# Fitting a minibinder to a Sphingobium PilZ domain

An exposed tryptophan and leucine, set on strands and ringed by arginines, pose a mixed chemical problem. A binder has to cover the greasy side chains while accommodating flexible positive charges that are quite content in water. That was the surface a 79-residue minibinder faced on this PilZ domain-containing protein from Sphingobium. All structures here were modeled, and the effects on binding are estimates that no experiment has tested.

Target sequence: MTQEAPRIAPDMPRQRRETARDLVDFPTSIERGDTRLDVRLIDVSARGFHARCSDARFVRGEAVSVWLPQCGLVQARVMWGLRGCFGAQFMVPIDARTYPDILATLRGPAPANKAQGALPD

Starting binder: NPYPEFDAMNPGEGVILIETVLMSAEIETAEDMRNVIEEVRYKTKNDPKYKYLMKKPKVKALVEEGLKELEEQLRAMEQ

Folding the sequences together gives this model.
């Protein structure tokens, strides 16, 4: 009897699905050309980010700059767009030594002096 | 909703399912986009978490709409 291959289709594409992906919920802004748009970061890694923006559509290939804590405006390119959201890749990956601090800020409480940050509503 | 952290991230469970694949993939070429689309389709049929969520009609509709949008982008990349 012949040996059969495991499943007809491979279980997964040959992609890097385990990139350092981190869930966040951080309001910020982007610049596209002369336009500034408010977005909400919902996921981030050292290589890129995913943002939601209900006010505009983004087309693959567009250049944008996103404001990140510690970094200021960081250049990126849109890699995909859906209604209400898009993904972008940083032109230069965030330094591995810097990324954890940026992530901590993105996930931390709203910028507060800790006097009132103990209890949410 | 079994994934309350996704509710905080709107626009909805269906888009979130596609977004989880998109964020684990680097999309630079048409082949990359094709692989993402195929992975989403594979997971909606085979991954227990995705299969569970696809039983919700609104989630299924959003996933199918998002896949259609990605396919349009793939066609543009291939022209």
């Amino acid at each position: 009897m012949t040996q059969e291959a495991p499943r007809i289709a491979p279980d997964m594409p040959r992609q890097r699905r385990e990139t350092a992906r981190d869930l966040v919920d951080f309001p910020t802004s982007i610049e596209r050309g002369d336009t500034r748009l408010d977005v909400r970061l919902i996921d981030v890694s050292a290589r890129g980010f995913h943002a939601r923006c209900s006010d505009a559509r983004f087309v693959r290939g567009e250049a944008v700059s996103v404001w990140l804590p510690q970094c200021g405006l960081v250049q990126a390119r849109v890699m995909w767009g859906l209604r209400g959201c898009f993904g972008a890749q940083f032109m230069v990956p965030i330094d591995a030594r810097t990324y954890p601090d940026i992530l901590a800020t993105l996930r931390g409480p709203a910028p507060a002096n800790k006097a009132q940050g103990a209890l949410p509503d | 909703n079994p994934y309350p952290e996704f509710d905080a991230m709107n626009p909805g469970e269906g888009v979130i399912l596609i977004e989880t694949v998109l964020m684990s993939a680097e999309i630079e070429t048409a082949e990359d986009m094709r692989n993402v689309i195929e992975e989403v389709r594979y997971k909606t049929k085979n991954d227990p978490k995705y299969k569970y969520l696809m039983k919700k009609p609104k989630v299924k509709a959003l996933v199918e709409e998002g896949l259609k949008e990605l396919e349009e982008q793939l066609r543009a990349m291939e022209q």

The binder approached with helix 2, the loop that follows it, and helix 5. Each variant was made from, and compared with, the best design so far, which I call the reference.

## 1. D32N

Binder D32, in helix 3, had no lasting contact with the target. With D32N introduced, the predicted verdict for binding was essentially no change. The asparagine found no partner either, so the lost charge probably mattered little here. The starting design remained the reference.

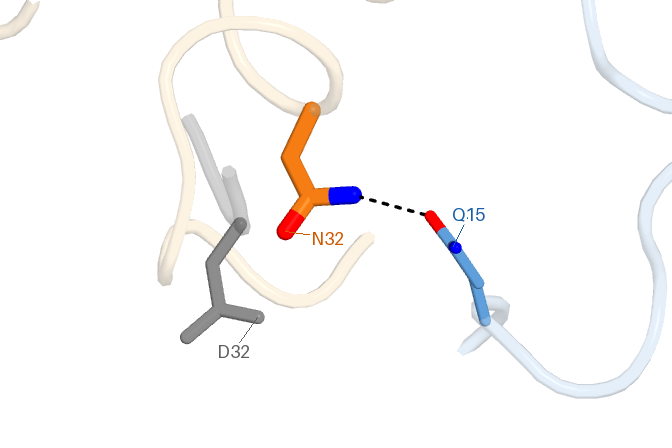
D32N near target Q15, with the old side chain in gray, the new one in orange and target residues in blue. These views use one predicted model apiece and draw its polar contacts as dashes; the text follows the consensus of the predictions, so the two can differ.

## 2. L70N

Binder L70, in helix 5, rested against target L82. Of the two, the reference and the L70N variant, the reference was predicted to bind far better. The variant could not be placed reliably on the target. Asparagine is close to leucine in size, but its amide is costly to bury and likely made a poor partner for a hydrocarbon surface.

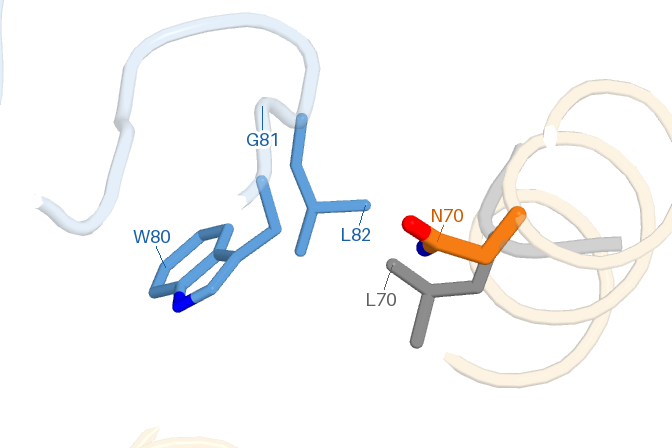
L70N with target W80, G81 and L82, the variant overlaid on the earlier pose.

## 3. T29I/E69R

Binder T29, in the loop, only grazed target R60. E69, in helix 5, formed a salt bridge with target R57, lay against L82 and hydrogen-bonded to the R83 backbone. Swapped into the reference, T29I/E69R severely impaired predicted binding. No dependable binding mode emerged. Reversing a charge between two target arginines was the obvious suspect, though neither swap was tested alone.

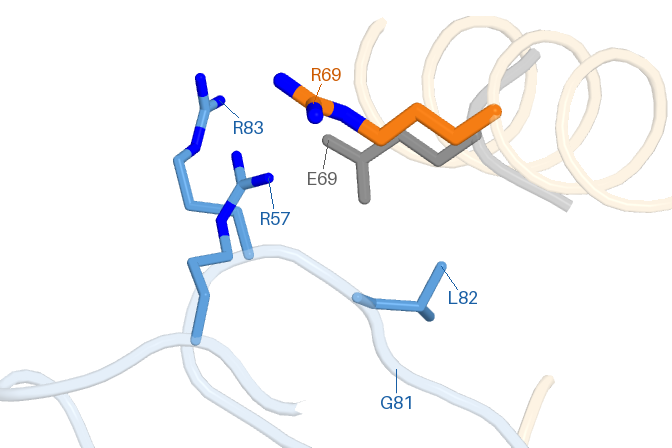
E69R with target R57, G81, L82 and R83, the variant overlaid on the earlier pose.

## 4. I27A

Binder I27, in the loop, leaned on target W80 and hydrogen-bonded through its backbone to R60. Following I27A, the binder was expected to bind much more weakly, and its position on the target became uncertain. Alanine retains the backbone groups, so the likelier loss was the bulk that covered the tryptophan and perhaps steadied the loop.

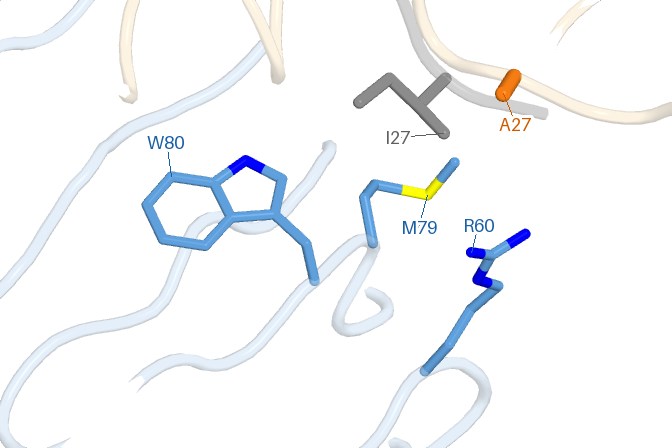
I27A with target R60, M79 and W80.

## 5. E19G

Binder E19, in helix 2, hydrogen-bonded to target H50, lay against H50 and C85, and formed a salt bridge with R52. With E19G introduced, the computed verdict was impairment. The glycine merely brushed target H50 and W80. As the binder shifted, its V15 reached target C85, but its E26 lost a hydrogen bond to target Q89. Removing the side chain probably left this patch underfilled and may have loosened the helix.

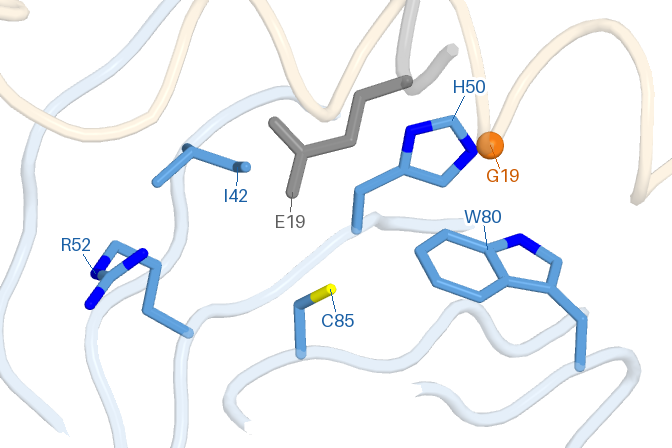
E19G with target I42, H50, R52, W80 and C85.

## 6. G12E/L22G/V36A

Of these binder residues, only L22, in helix 2, had a regular partner, target W80. G12 in the same helix and V36 in helix 3 had none. Between the reference and G12E/L22G/V36A, the better predicted binder was the variant, which became the new reference.

None of the new residues engaged the target, but the binder resettled. Its M23 took over the contact with target W80, and its E26 gained a salt bridge to target R21 and a hydrogen bond to S45. Binder E19 meanwhile lost its interactions with target H50 and its salt bridge to R52. The benefit seemed to lie in how the loop sat, and no single swap could be credited.

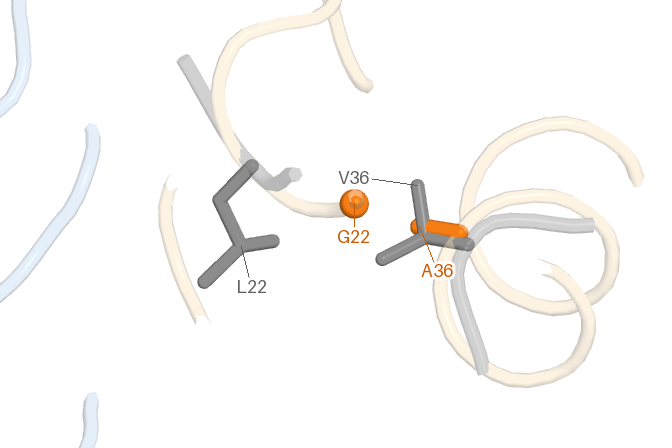
L22G and V36A, the old binder overlaid on the new pose, with no target residue near enough to draw.

## 7. M33I/E65Y

Binder M33, in helix 3, just reached target W80, while E65, in helix 5, formed a salt bridge with target R83. Swapped into the reference, M33I/E65Y sharply reduced predicted binding. The variant had no trustworthy docked position. Tyrosine could not replace the charge pairing, and a β-branched isoleucine may have disturbed helix 3, but the two effects could not be separated.

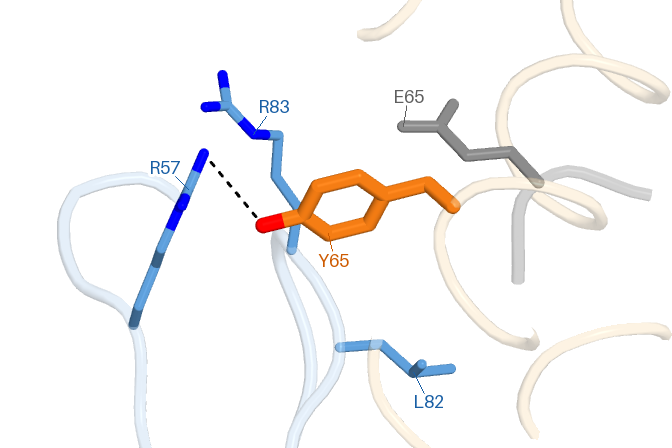
E65Y with target R57, L82 and R83.

## 8. A25P/K58E

Binder A25, in the loop, made only glancing contact with target R21, and K58, in helix 5, had no regular partner. Following A25P/K58E, the binder was predicted to bind more weakly, and the reference stood.

The proline settled against target R21, G48 and F49, while E58 stayed unengaged. In the shifted complex, the backbone of binder M23 hydrogen-bonded to target R21, but binder E26 lost its salt bridge to that arginine. The added contacts evidently did not offset the costs, whichever swap caused them.

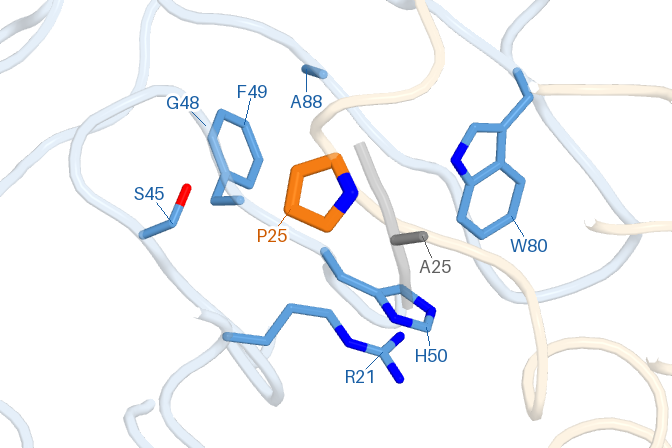
A25P with target R21, S45, G48, F49, H50, W80 and A88, the old binder overlaid on the new pose.

## 9. E19S/I27M/D32W

In this reference, binder E19 only skimmed target R52, L82 and C85, I27 lay against target W80, and D32 remained free. With E19S/I27M/D32W introduced, the predicted verdict was weaker binding, so none was kept.

Binder S19 hydrogen-bonded to target H50, M27 retained the W80 contact and made a backbone hydrogen bond to R60, and W32 grazed target E18. The binder moved, bringing its E12 to target S54, R83 and G84. However, its E26 lost the R21 salt bridge and the contact with R47, and its E69 left target L82. This was plausibly a poor trade, though no one swap could be blamed.

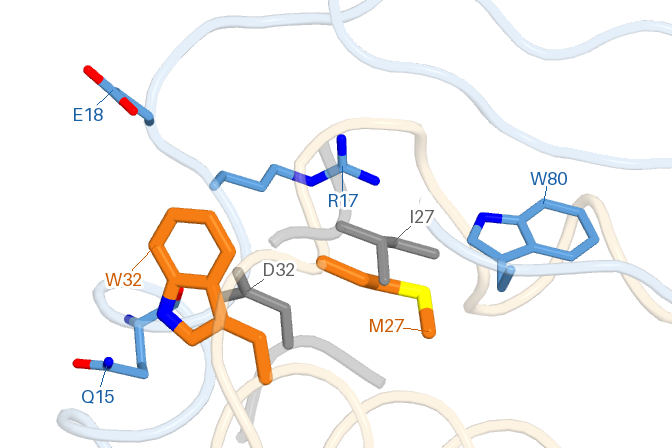
I27M and D32W with target Q15, R17, E18 and W80.

## 10. A25P

Here binder A25, with its light touch on target R21, was changed alone. Of the reference and the A25P variant, the reference was by far the stronger predicted binder.

This time the proline lay against target G48 and Q89. Binder T20 reached target H50, and binder E26 exchanged its links to target R21 and S45 for a salt bridge with R47. Binder E28 lost contact with target Q89. Proline restricts the backbone, and in this sequence it may have held the loop in an awkward position.

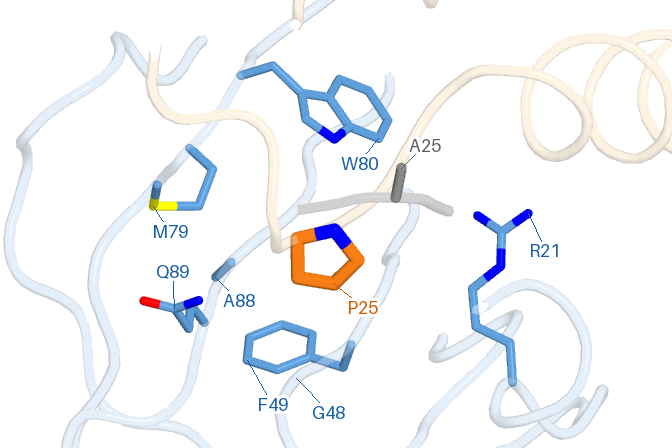
A25P with target R21, G48, F49, M79, W80, A88 and Q89, the old binder overlaid on the new pose.

## 11. V21T/A25P

Binder V21, in helix 2, had no lasting target contact, and A25 still just brushed target R21. Swapped into the reference, V21T/A25P boosted predicted binding, and both swaps were carried forward.

The proline now nestled among target R21, G48, F49, H50 and A88. Binder E13 gained a salt bridge to target R52, I16 reached C85, and the T20 backbone hydrogen-bonded to target R21. Binder E26 gave up target R21 and S45, and I27 left W80.

Only the threonine distinguished this variant from A25P alone, so it made the difference in the proline background despite having no target partner. It may have altered the end of helix 2 enough to seat the ring, although the contacts did not reveal how.

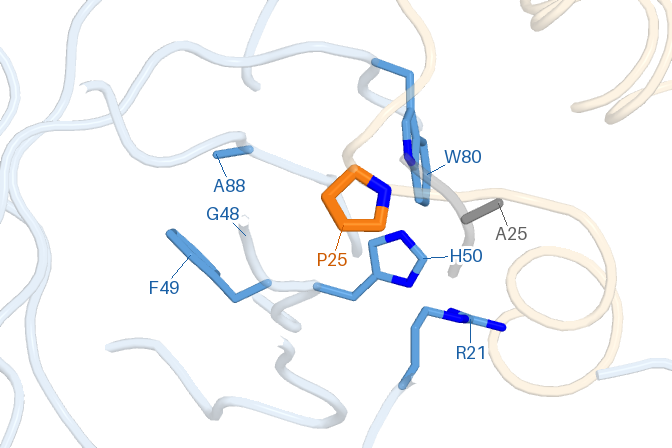
A25P with target R21, G48, F49, H50, W80 and A88, the old binder overlaid on the new pose.

## 12. L70M

Binder L70 still rested against target L82. Following L70M, the binder was expected to bind much more weakly. The methionine kept that contact, and binder I27 even regained target W80, so the contacts did not explain the drop. Taken with L70N, the result suggested a need for leucine's branched shape as well as its hydrophobicity.

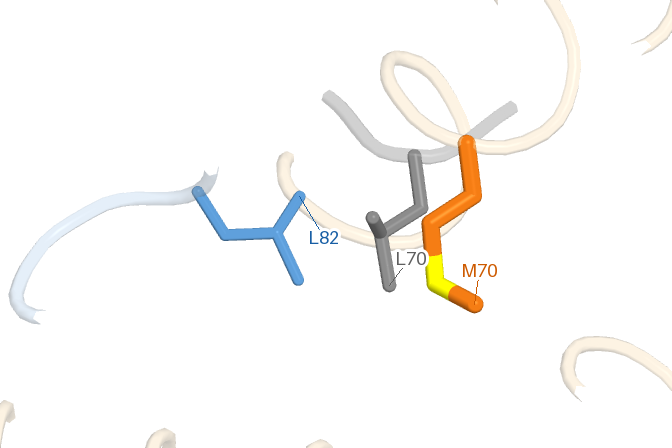
L70M with target L82.

## 13. I16T/A36G

Binder I16, in helix 2, lay across target R52, G84 and C85, while A36 had no target partner. With I16T/A36G introduced, the computed verdict was severe impairment.

The threonine only skimmed target I42 and R52, and the glycine stayed unengaged. The binder shifted, its T20 leaving target W80 and its E26 leaving R47, although its I27 and E28 picked up target W80 and Q89, respectively. Lost hydrophobic cover at position 16 and a glycine weakening helix 3 were both plausible causes.

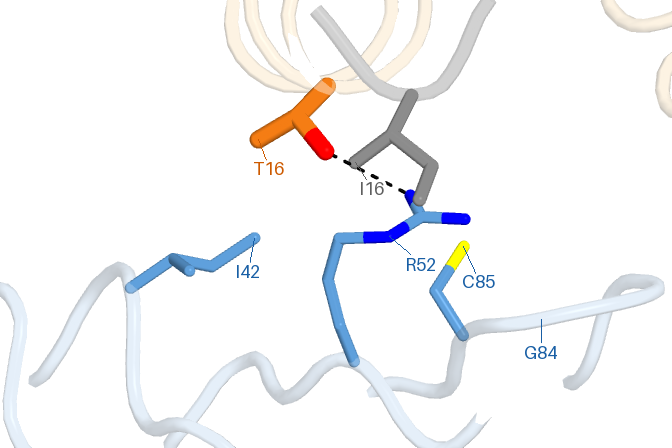
I16T with target I42, R52, G84 and C85.

## 14. E19F

By now binder E19 simply lay against target L82, with no salt bridge. Of the reference and the E19F variant, the better predicted binder was the variant, and it became the reference.

The phenyl ring contacted both target W80 and L82. Binder T20 left W80 but gained target C85 and a backbone hydrogen bond to H50, and P25 reached target G87. The salt bridges from binder E13 to target R52 and from E65 to R83 were lost. An unpaired carboxylate beside a greasy patch had given way to a ring that could cover it, which likely explained the gain. The earlier glycine and serine, in other backgrounds, had offered no such bulk.

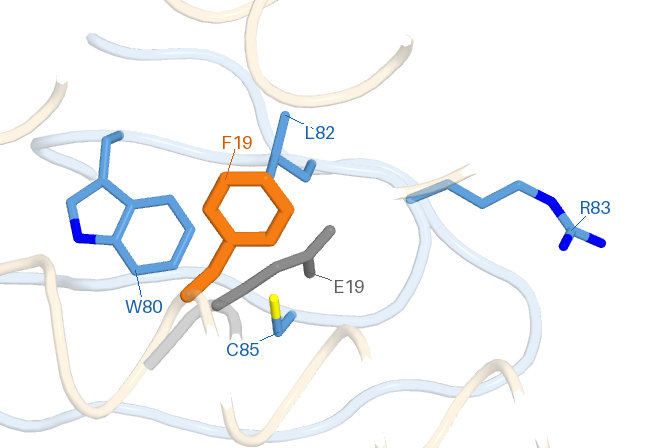
E19F with target W80, L82, R83 and C85.

## 15. E26S/I27M

Binder E26 lay against target E18 and R47, formed a salt bridge with R47, and hydrogen-bonded to target T19, including its backbone. Binder I27 contacted target W80 and bonded through its backbone to R60. Swapped into the reference, E26S/I27M greatly weakened predicted binding.

The methionine preserved both contacts, but the serine scarcely reached target R47 and Q89. Binder F19 lost target W80, and T20 lost C85 and its bond to H50. The E13 and E65 salt bridges returned without making up the difference. Losing the glutamate's network seemed the likelier cause, although the swaps were not separated.

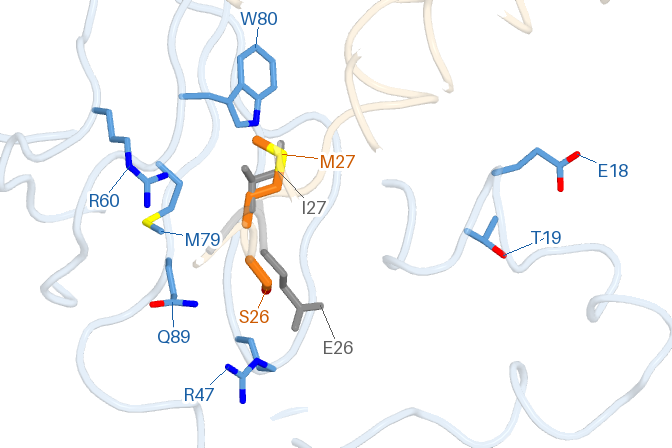
E26S and I27M with target E18, T19, R47, R60, M79, W80 and Q89.

## 16. G22P/M23I/E26R

Binder G22 had no regular partner, M23 lay on target W80 with its backbone bonded to target R21, and E26 held target E18, T19 and R47. Following G22P/M23I/E26R, the binder was predicted to bind far more weakly.

P22 stayed unengaged, while I23 kept the methionine's contacts and added a backbone bond to target H50. R26 lay against target R47 and Q89, bringing two positive charges together. Binder F19 lost target W80, T20 its bond to H50, and P25 its contact with A88. Repulsion was a likely contributor, though a proline in helix 2 could also have distorted the fit.

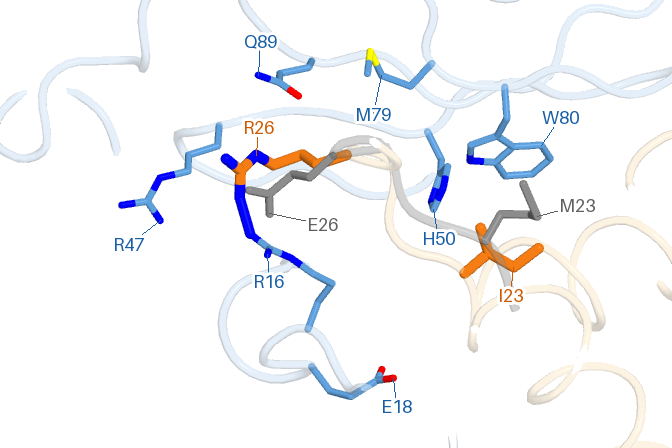
E26R and M23I with target R16, E18, R47, H50, M79, W80 and Q89.

## 17. E26K/E39V/Y42A

Binder E26 held its network with target E18, T19 and R47. In helix 3, E39 grazed target P13 and Y42 had no target partner. With E26K/E39V/Y42A introduced, the predicted verdict was a large loss of binding.

None of the new residues engaged the target. Binder E13 regained target R52, but F19 lost W80, and P25 lost G87 and A88. As in the other variants lacking E26, nearby packing loosened, suggesting that the glutamate anchored the loop. The helix 3 swaps may also have contributed.

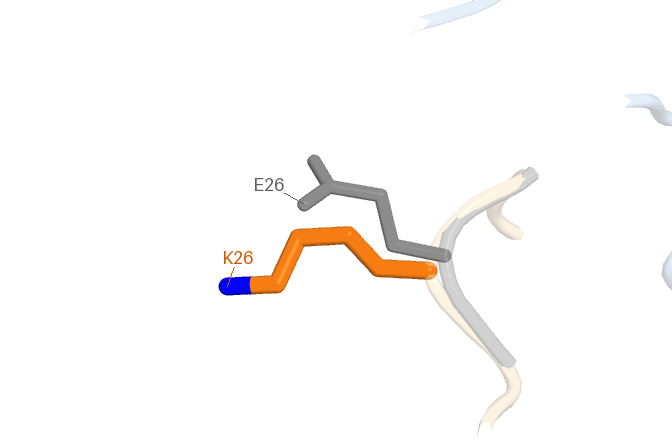
E26K, the old binder overlaid on the new pose, with no target residue near enough to draw.

## What the target wanted

The best design was the variant from section 14, carrying G12E/E19F/V21T/L22G/A25P/V36A. It was predicted to bind far better than the start, with a confidently modeled interface.

Final binder: NPYPEFDAMNPEEGVILIFTTGMSPEIETAEDMRNAIEEVRYKTKNDPKYKYLMKKPKVKALVEEGLKELEEQLRAMEQ

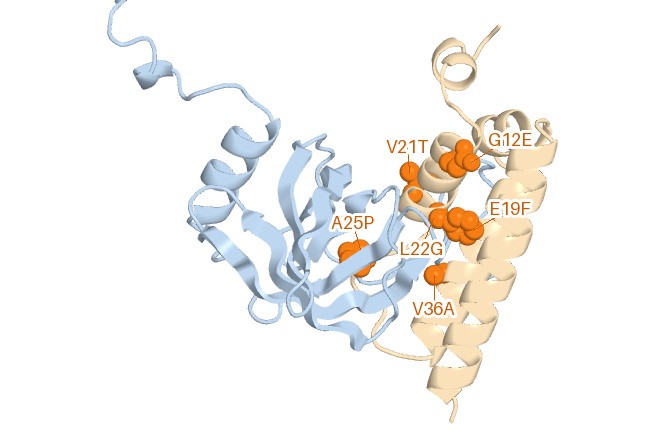
The whole final complex, with the target in pale blue, the binder in pale orange and side chains that differ from the start as orange spheres.

The predictions favored well-fitted hydrophobic cover for target W80 and L82, supplied by an aromatic ring at binder position 19, M23, a bulky side chain at 27 and leucine at 70. Binder I16 extended that cover toward target R52, G84 and C85. Proline at binder position 25 suited the surface around target G48, F49, H50 and A88, but was favored only alongside threonine at 21.

Around this center, the models favored acids facing arginines, with binder E26 and E28 at target R47 and binder E69 at target R57. Backbone hydrogen bonds from binder T20 and M23 to target R21, and from I27 and E28 to R60, held the helix end and loop in place.

The predictions argued against stripping the side chain at binder position 19 or 27, and against replacing L70, even with methionine. Positive charge at 26 or 69, loss of the acid at 26 or 65, and a smaller polar residue at 16 also looked unfavorable, though these were tested only alongside other swaps.